# Substitutions in a minibinder against a bacterial tail terminator

The target is a tail terminator from bacteria, possibly one domain of the protein: MTPRDVELELAAFLEAAGLELSTATNPPTLYPGPFPTSAPPRFVCIRHTGGEAGLYLGTGRGVLSADVQVAVRGPRASYTDTRELAVRCWTALHLAHVPGYVDVRCEGAGPTYMGPDGEGGPRFVFNLAARYSA

The starting binder is a 93-residue minibinder: GKIKALEKGIKEVFKLMVLVEKNKDNEGSVSDYVIDKILDVMELLSKNGLDKYADQILDIVDDAAEKGKSYSTLASEVHDFLIRVKKEVKANQ

The site spans strands and loops of the target. One loop presents the nonpolar Leu55 and Leu57, followed by Gly58, Thr59 and Arg61. The strands contribute Val63, Val102, Asp103, Arg105, Arg131 and Ser133, and another loop stretch runs from Leu95 to Tyr101. The binder meets this mix of hydrocarbon, charge and exposed backbone with its helices 2 and 3.

Every structure and binding outcome described here is computed rather than measured. Each mutant is built on the current lead, the best design so far, and compared with it.

## 1. Methionine 42 to glutamate

This mutant is predicted to bind the target far less avidly than the current lead, here the starting design. Met42, on binder helix 2, rests against the target's Leu55 and Leu57. With glutamate there, the complex cannot be modelled reliably. A plausible reason is that a carboxylate gives up water to sit among leucines and gets no polar partner in return.

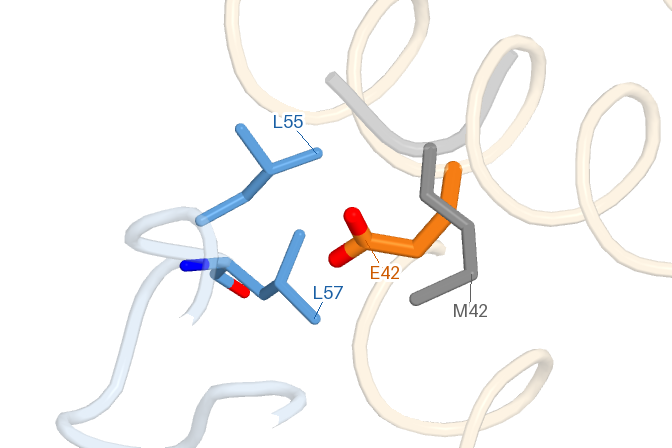
Methionine 42 to glutamate, with the old side chain in gray, the new one in orange and target Leu55 and Leu57 in blue. In every panel, a dashed line is a polar contact in that particular model; the text counts only contacts that most of the models share.

## 2. Serine 46 to glutamate and valine 61 to methionine

When you put these substitutions into the binder, predicted affinity falls. Binder Ser46 only grazes target Leu57 and Gly58, whereas Glu46 packs against the leucine and hydrogen bonds to the glycine backbone. On helix 3, Met61 keeps the valine's contact with target Val102. Binder Ala65 gains packing on target Tyr101, while binder Asp51 loses its packing on target Gly58. These contacts do not readily explain the decline.

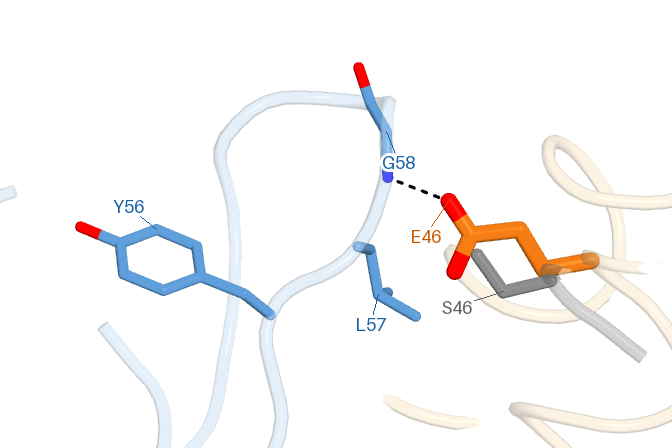
Serine 46 to glutamate, with target Tyr56, Leu57 and Gly58.

## 3. Glycine 28 to aspartate

Against the current lead, this substitution is predicted to leave binding about the same. Gly28, on binder helix 2, hardly reaches target Leu95, and aspartate lies against it. A charged group probably gains little from touching a leucine. The starting design remains the lead.

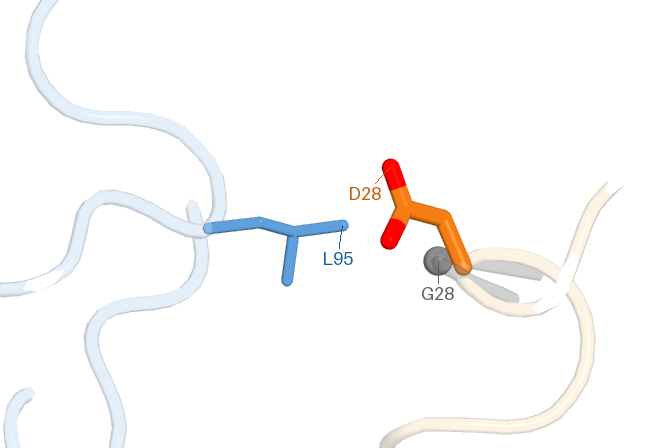
Glycine 28 to aspartate, with target Leu95.

## 4. Isoleucine 35 to tryptophan and aspartate 51 to tryptophan

This mutant is expected to bind far less avidly than the current lead. Binder Ile35 sits against target Val102, while binder Asp51 contacts target Gly58 and hydrogen bonds to its backbone. No trustworthy arrangement emerges for the mutant. The bulky indole rings may not fit, though either substitution alone could be responsible.

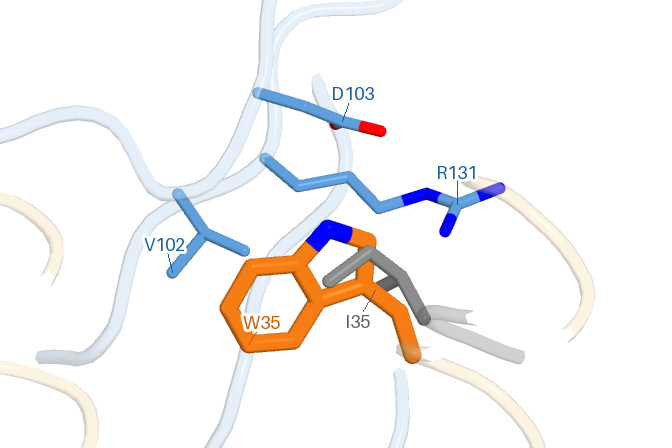
Isoleucine 35 to tryptophan, with target Val102, Asp103 and Arg131.

## 5. Leucine 39 to arginine and glutamate 66 to histidine

With this pair in the binder, predicted affinity falls steeply. Binder Leu39 nestles against target Leu55 and Val63, whereas binder Glu66 merely brushes target Pro99 and Gly100. The mutant cannot be placed on the target with confidence. Arginine is the likelier cause, since it brings charge to a nonpolar patch near target Arg131, but it is not tested alone.

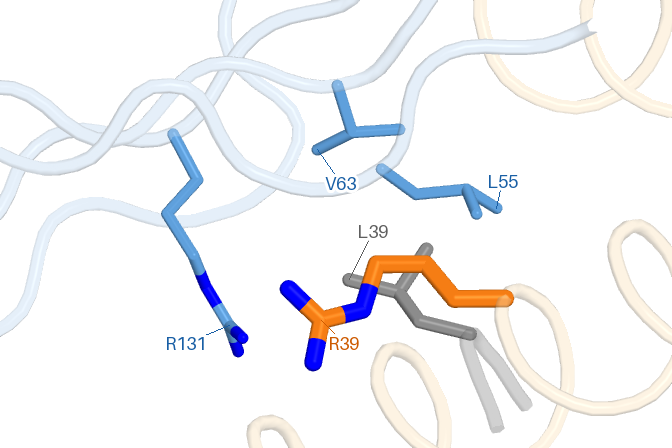
Leucine 39 to arginine, with target Leu55, Val63 and Arg131.

## 6. Aspartate 32 to alanine and aspartate 55 to tyrosine

These substitutions are predicted to make a poorer binder than the current lead. Binder position 32 touches target Arg105 before and after. Binder Asp55 packs against target Thr59 and forms a salt bridge with target Arg61. Tyrosine instead lies against target Leu57 and Arg61 and hydrogen bonds to the leucine's backbone.

Elsewhere, the backbone of binder Ala65 gains a hydrogen bond to target His97, and binder Asp51 stops packing against target Gly58. The lost charge pair may outweigh the new bonds.

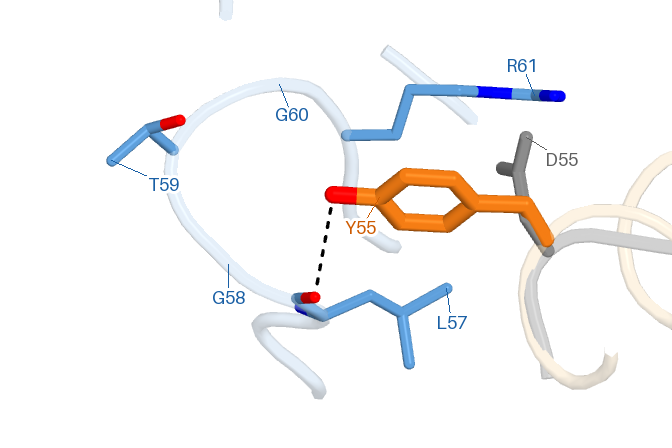
Aspartate 55 to tyrosine, with the target segment from Leu57 to Arg61.

## 7. Aspartate 32 to phenylalanine

This mutant is predicted to bind more avidly than the current lead. Asp32, on binder helix 2, contacts target Arg105, while phenylalanine spreads across target Asp103, Arg105 and Arg131. The backbone of binder Asp55 also gains a hydrogen bond to target Arg61.

An acid might seem the natural partner for arginine, but this aspartate makes no salt bridge. Arginine also offers a flat guanidinium group and a hydrocarbon stem, which an aromatic ring probably covers better. Phe32 is carried forward.

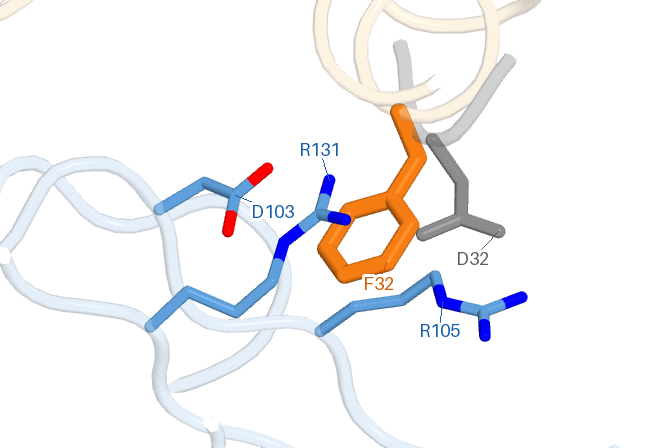
Aspartate 32 to phenylalanine, with target Asp103, Arg105 and Arg131.

## 8. Aspartate 36 to tryptophan and glutamate 43 to leucine

When you make both substitutions, computed affinity drops sharply. Binder Asp36 forms a salt bridge with target Arg131, and binder Glu43 leans on target Leu55. Their replacements scarcely reach those partners. Packing also disappears between binder Phe32 and target Asp103, and between binder Met42 and target Leu55. The added hydrophobic bulk seems to loosen the fit along helix 2.

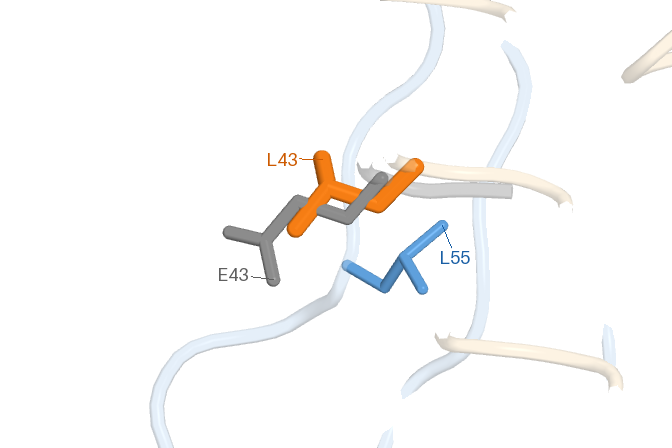
Glutamate 43 to leucine, with target Leu55.

## 9. Isoleucine 35 to alanine and aspartate 51 to phenylalanine

Against the current lead, this pair is predicted to give a much poorer binder. In the lead, Ile35 packs against target Val102 and Arg131, and alanine all but loses both. Binder Phe51 still touches target Gly58 but cannot make the aspartate's hydrogen bond. Target Leu57 gains contact with binder Ser46 and Leu58 and loses it with binder Ala54. A gap at position 35 could explain the result, as could a poorly accommodated ring at 51.

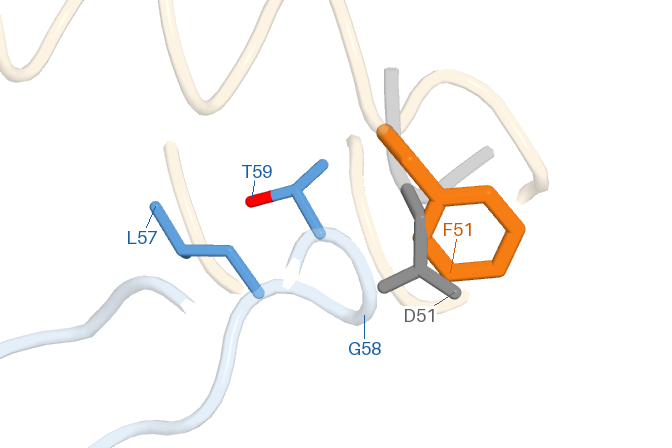
Aspartate 51 to phenylalanine, with target Leu57, Gly58 and Thr59.

## 10. Isoleucine 35 to valine and serine 46 to alanine

This mutant is expected to bind about as well as the current lead. Binder Val35 keeps target Arg131 but gives up target Val102, and binder position 46 stays marginal. Binder Leu39, Met42 and Ala65 pick up packing on target Leu55, Leu57 and Val102, respectively, which may offset the trimming. Neither substitution is kept.

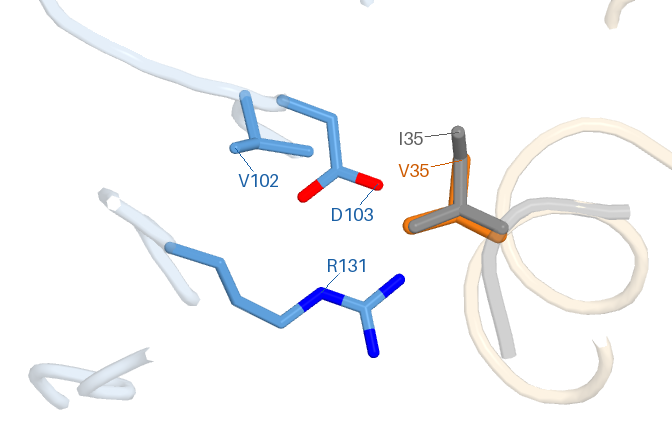
Isoleucine 35 to valine, with target Val102, Asp103 and Arg131.

## 11. Aspartate 51 to proline and aspartate 62 to leucine

When you put this pair into helix 3, predicted affinity rises. Binder Pro51 loses the hydrogen bond to target Gly58 and only skims that loop. Binder Asp62 forms a salt bridge with target Arg61 and a hydrogen bond with target Ser133, and leucine trades these for packing on target Gly100, Val102 and Ser133. Binder Leu39 and Met42 also gain packing, while binder Ala54 leaves target Leu57 and binder Asp55 loses its backbone bond to target Arg61.

Burying nonpolar surface may repay the lost polar bonds, although proline could contribute by shaping the helix. Both substitutions enter the lead.

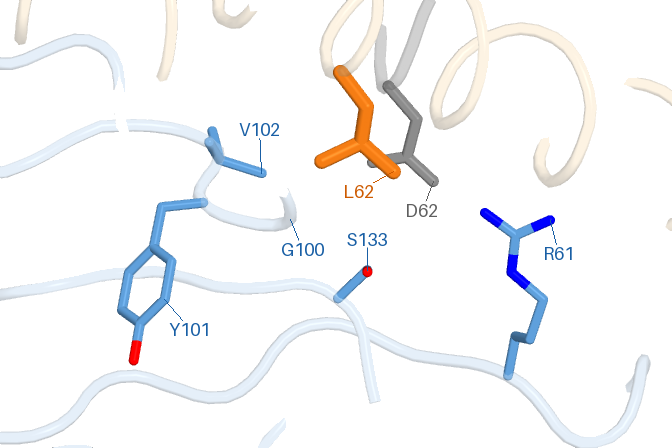
Aspartate 62 to leucine, with target Arg61, Gly100, Tyr101, Val102 and Ser133.

## 12. Leucine 39 to valine and aspartate 59 to leucine

These substitutions are predicted to leave the binder weaker than the current lead. Binder Leu39 reaches target Leu55, Val63 and Arg131, and the shorter valine largely loses touch. At binder position 59, simple packing replaces a salt bridge with target Arg61. Binder Met42 also loses its packing on target Leu55 and Leu57, as does binder Asp55 on target Arg61. Both lost reach and lost charge may matter.

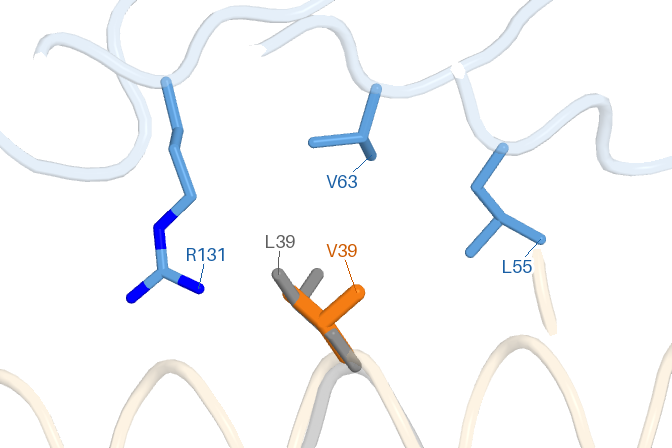
Leucine 39 to valine, with target Leu55, Val63 and Arg131.

## 13. Serine 31 to alanine and alanine 65 to asparagine

This mutant is predicted to bind more avidly than the current lead. Binder Ala31 settles against target Leu95, which serine hardly touches. Binder Ala65 bonds to target His97 through its own backbone. Asparagine keeps that bond, adds packing and a side-chain hydrogen bond to the histidine, and bonds to the backbone of target Val98 and Tyr101.

Binder Asp55 swaps packing on target Arg61 for a backbone bond, and binder Leu62 loses target Val102. An amide both donates and accepts hydrogen bonds, which plausibly suits this loop, but the substitutions share the credit. Both are carried forward.

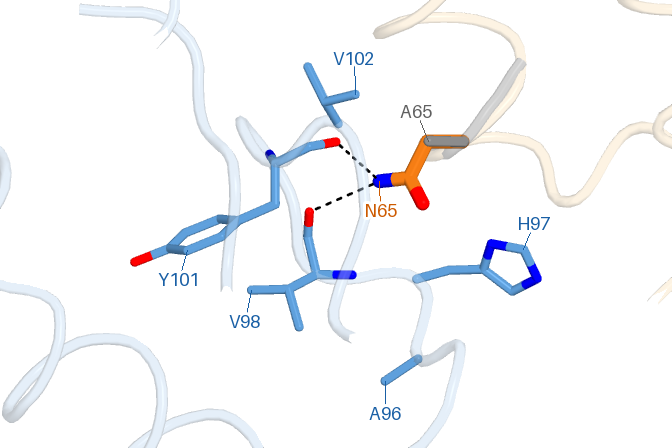
Alanine 65 to asparagine, with target Ala96, His97, Val98, Tyr101 and Val102.

## 14. Aspartate 36 to serine

With this substitution in the binder, predicted affinity holds. The salt bridge from binder Asp36 to target Arg131 becomes a hydrogen bond from serine, suggesting that a small polar partner is enough here. The lead keeps Asp36.

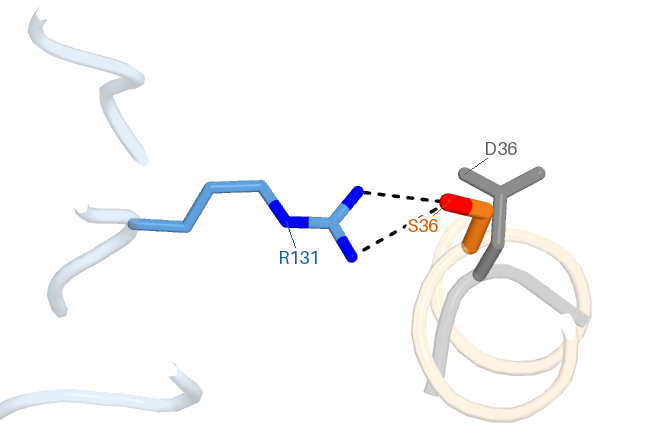
Aspartate 36 to serine, with target Arg131.

## 15. Leucine 58 to isoleucine

Against the current lead, this substitution is predicted to yield a poorer binder. Leu58, on binder helix 3, sits among target Leu57, Arg61, Val63 and Ser133. Isoleucine exchanges the serine for target Gly62, and binder Leu62 also loses that serine. New packing from binder Ile35 and Ala54 apparently fails to compensate. Because the two side chains are isomers, the difference probably lies in where they branch.

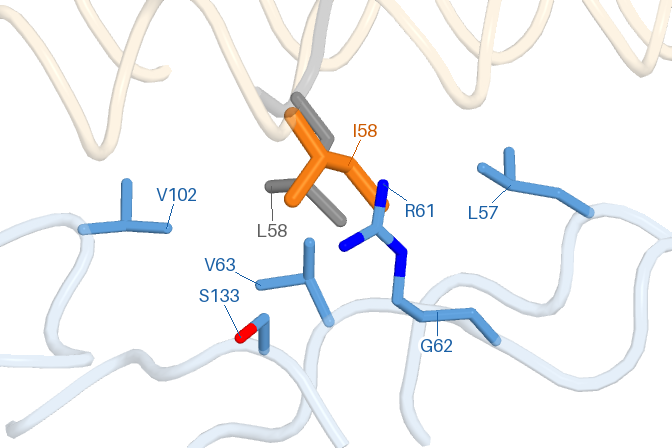
Leucine 58 to isoleucine, with target Leu57, Arg61, Gly62, Val63 and Ser133.

## 16. Serine 46 to valine

This mutant is expected to bind about as well as the current lead. In this lead, Ser46 packs against target Leu57 and hydrogen bonds to its backbone. Valine keeps only the packing, so either the bond is worth little or the added hydrocarbon makes up for it. Ser46 stays.

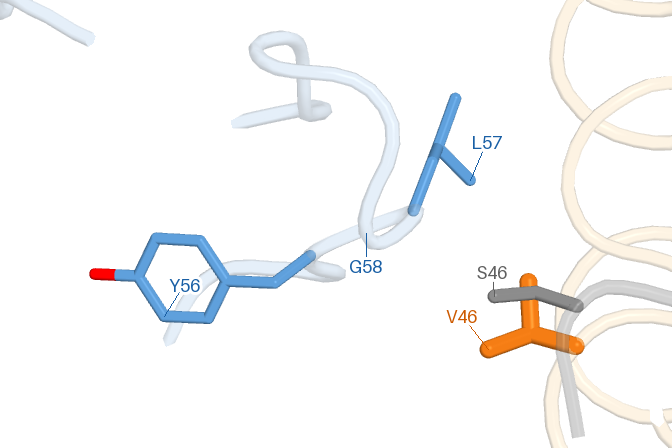
Serine 46 to valine, with target Tyr56, Leu57 and Gly58.

## 17. Leucine 62 to aspartate and asparagine 65 to glycine

When you introduce this pair, predicted affinity falls a long way. Binder Asp62 recovers its polar bonds to target Arg61 and Ser133 but gives up the leucine's packing on target Gly100, Tyr101 and Ser133. Binder Gly65 loses the asparagine's hydrogen-bond network, and binder Asp55 loses hydrogen bonds to target Thr59 and Arg61. The result suggests that positions 62 and 65 matter together, though it cannot separate them. Glycine may also destabilize the helix.

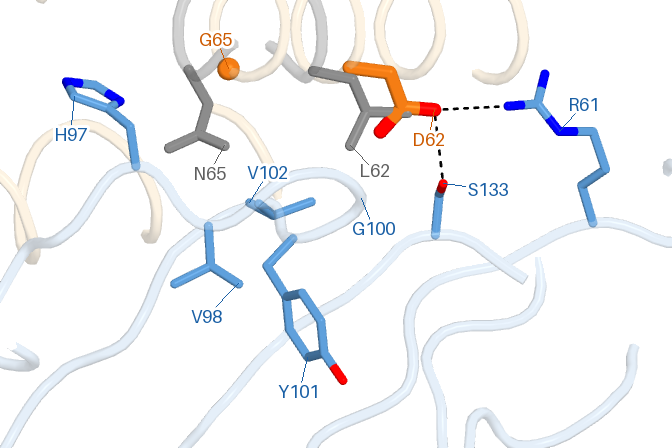
Leucine 62 to aspartate and asparagine 65 to glycine, with target Arg61, His97, Val98, Gly100, Tyr101 and Ser133.

## 18. Glutamate 43 to tryptophan and leucine 58 to proline

This pair is predicted to make a far poorer binder than the current lead. Binder Trp43 contacts target Leu55, as glutamate does. Binder Pro58 retains only target Val63 among the leucine's partners. Despite some new packing nearby, binder Ser46 stops packing against target Leu57, and binder Asp55 loses hydrogen bonds to target Thr59 and Arg61. Proline within helix 3 probably distorts it, although a cost from tryptophan cannot be excluded.

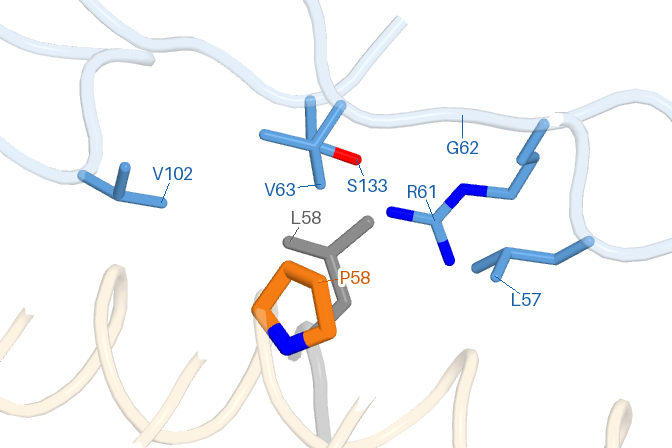
Leucine 58 to proline, with target Leu57, Arg61, Val63 and Ser133.

## The final design and what the target favors

The best design overall is mutant 13: GKIKALEKGIKEVFKLMVLVEKNKDNEGSVAFYVIDKILDVMELLSKNGLPKYADQILDIVLDANEKGKSYSTLASEVHDFLIRVKKEVKANQ

It differs from the start by Ala31, Phe32, Pro51, Leu62 and Asn65, and its predicted binding is far better.

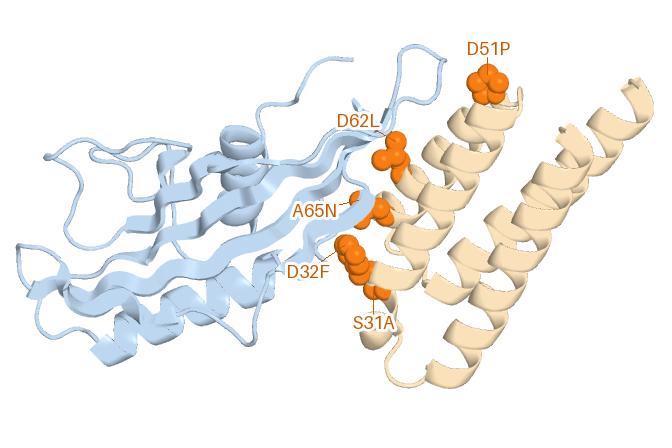
The final complex, with the target in pale blue, the binder in pale orange and side chains that differ from the start as orange spheres.

The predictions favor a nonpolar center, with binder Leu39, Met42 and Leu58 covering target Leu55, Leu57 and Val63. Shape matters here, since even isoleucine at binder position 58 does worse. They also favor phenylalanine at binder position 32 against target Arg105 and Arg131. Facing the target loop from His97 to Tyr101, they favor leucine at 62 and a hydrogen-bonding asparagine at 65, though these arrive with Pro51 and Ala31, respectively.

Around that center, the preferred binders keep acids at 55 and 59 for target Arg61, a small polar residue at 36 for target Arg131, and isoleucine or valine at 35. Binder position 46 tolerates serine, alanine or valine. The predictions disfavor glutamate at 42 and, on the less certain evidence of paired substitutions, arginine or valine at 39, tryptophan at 35 or 36, alanine at 35, proline at 58 and glycine at 65.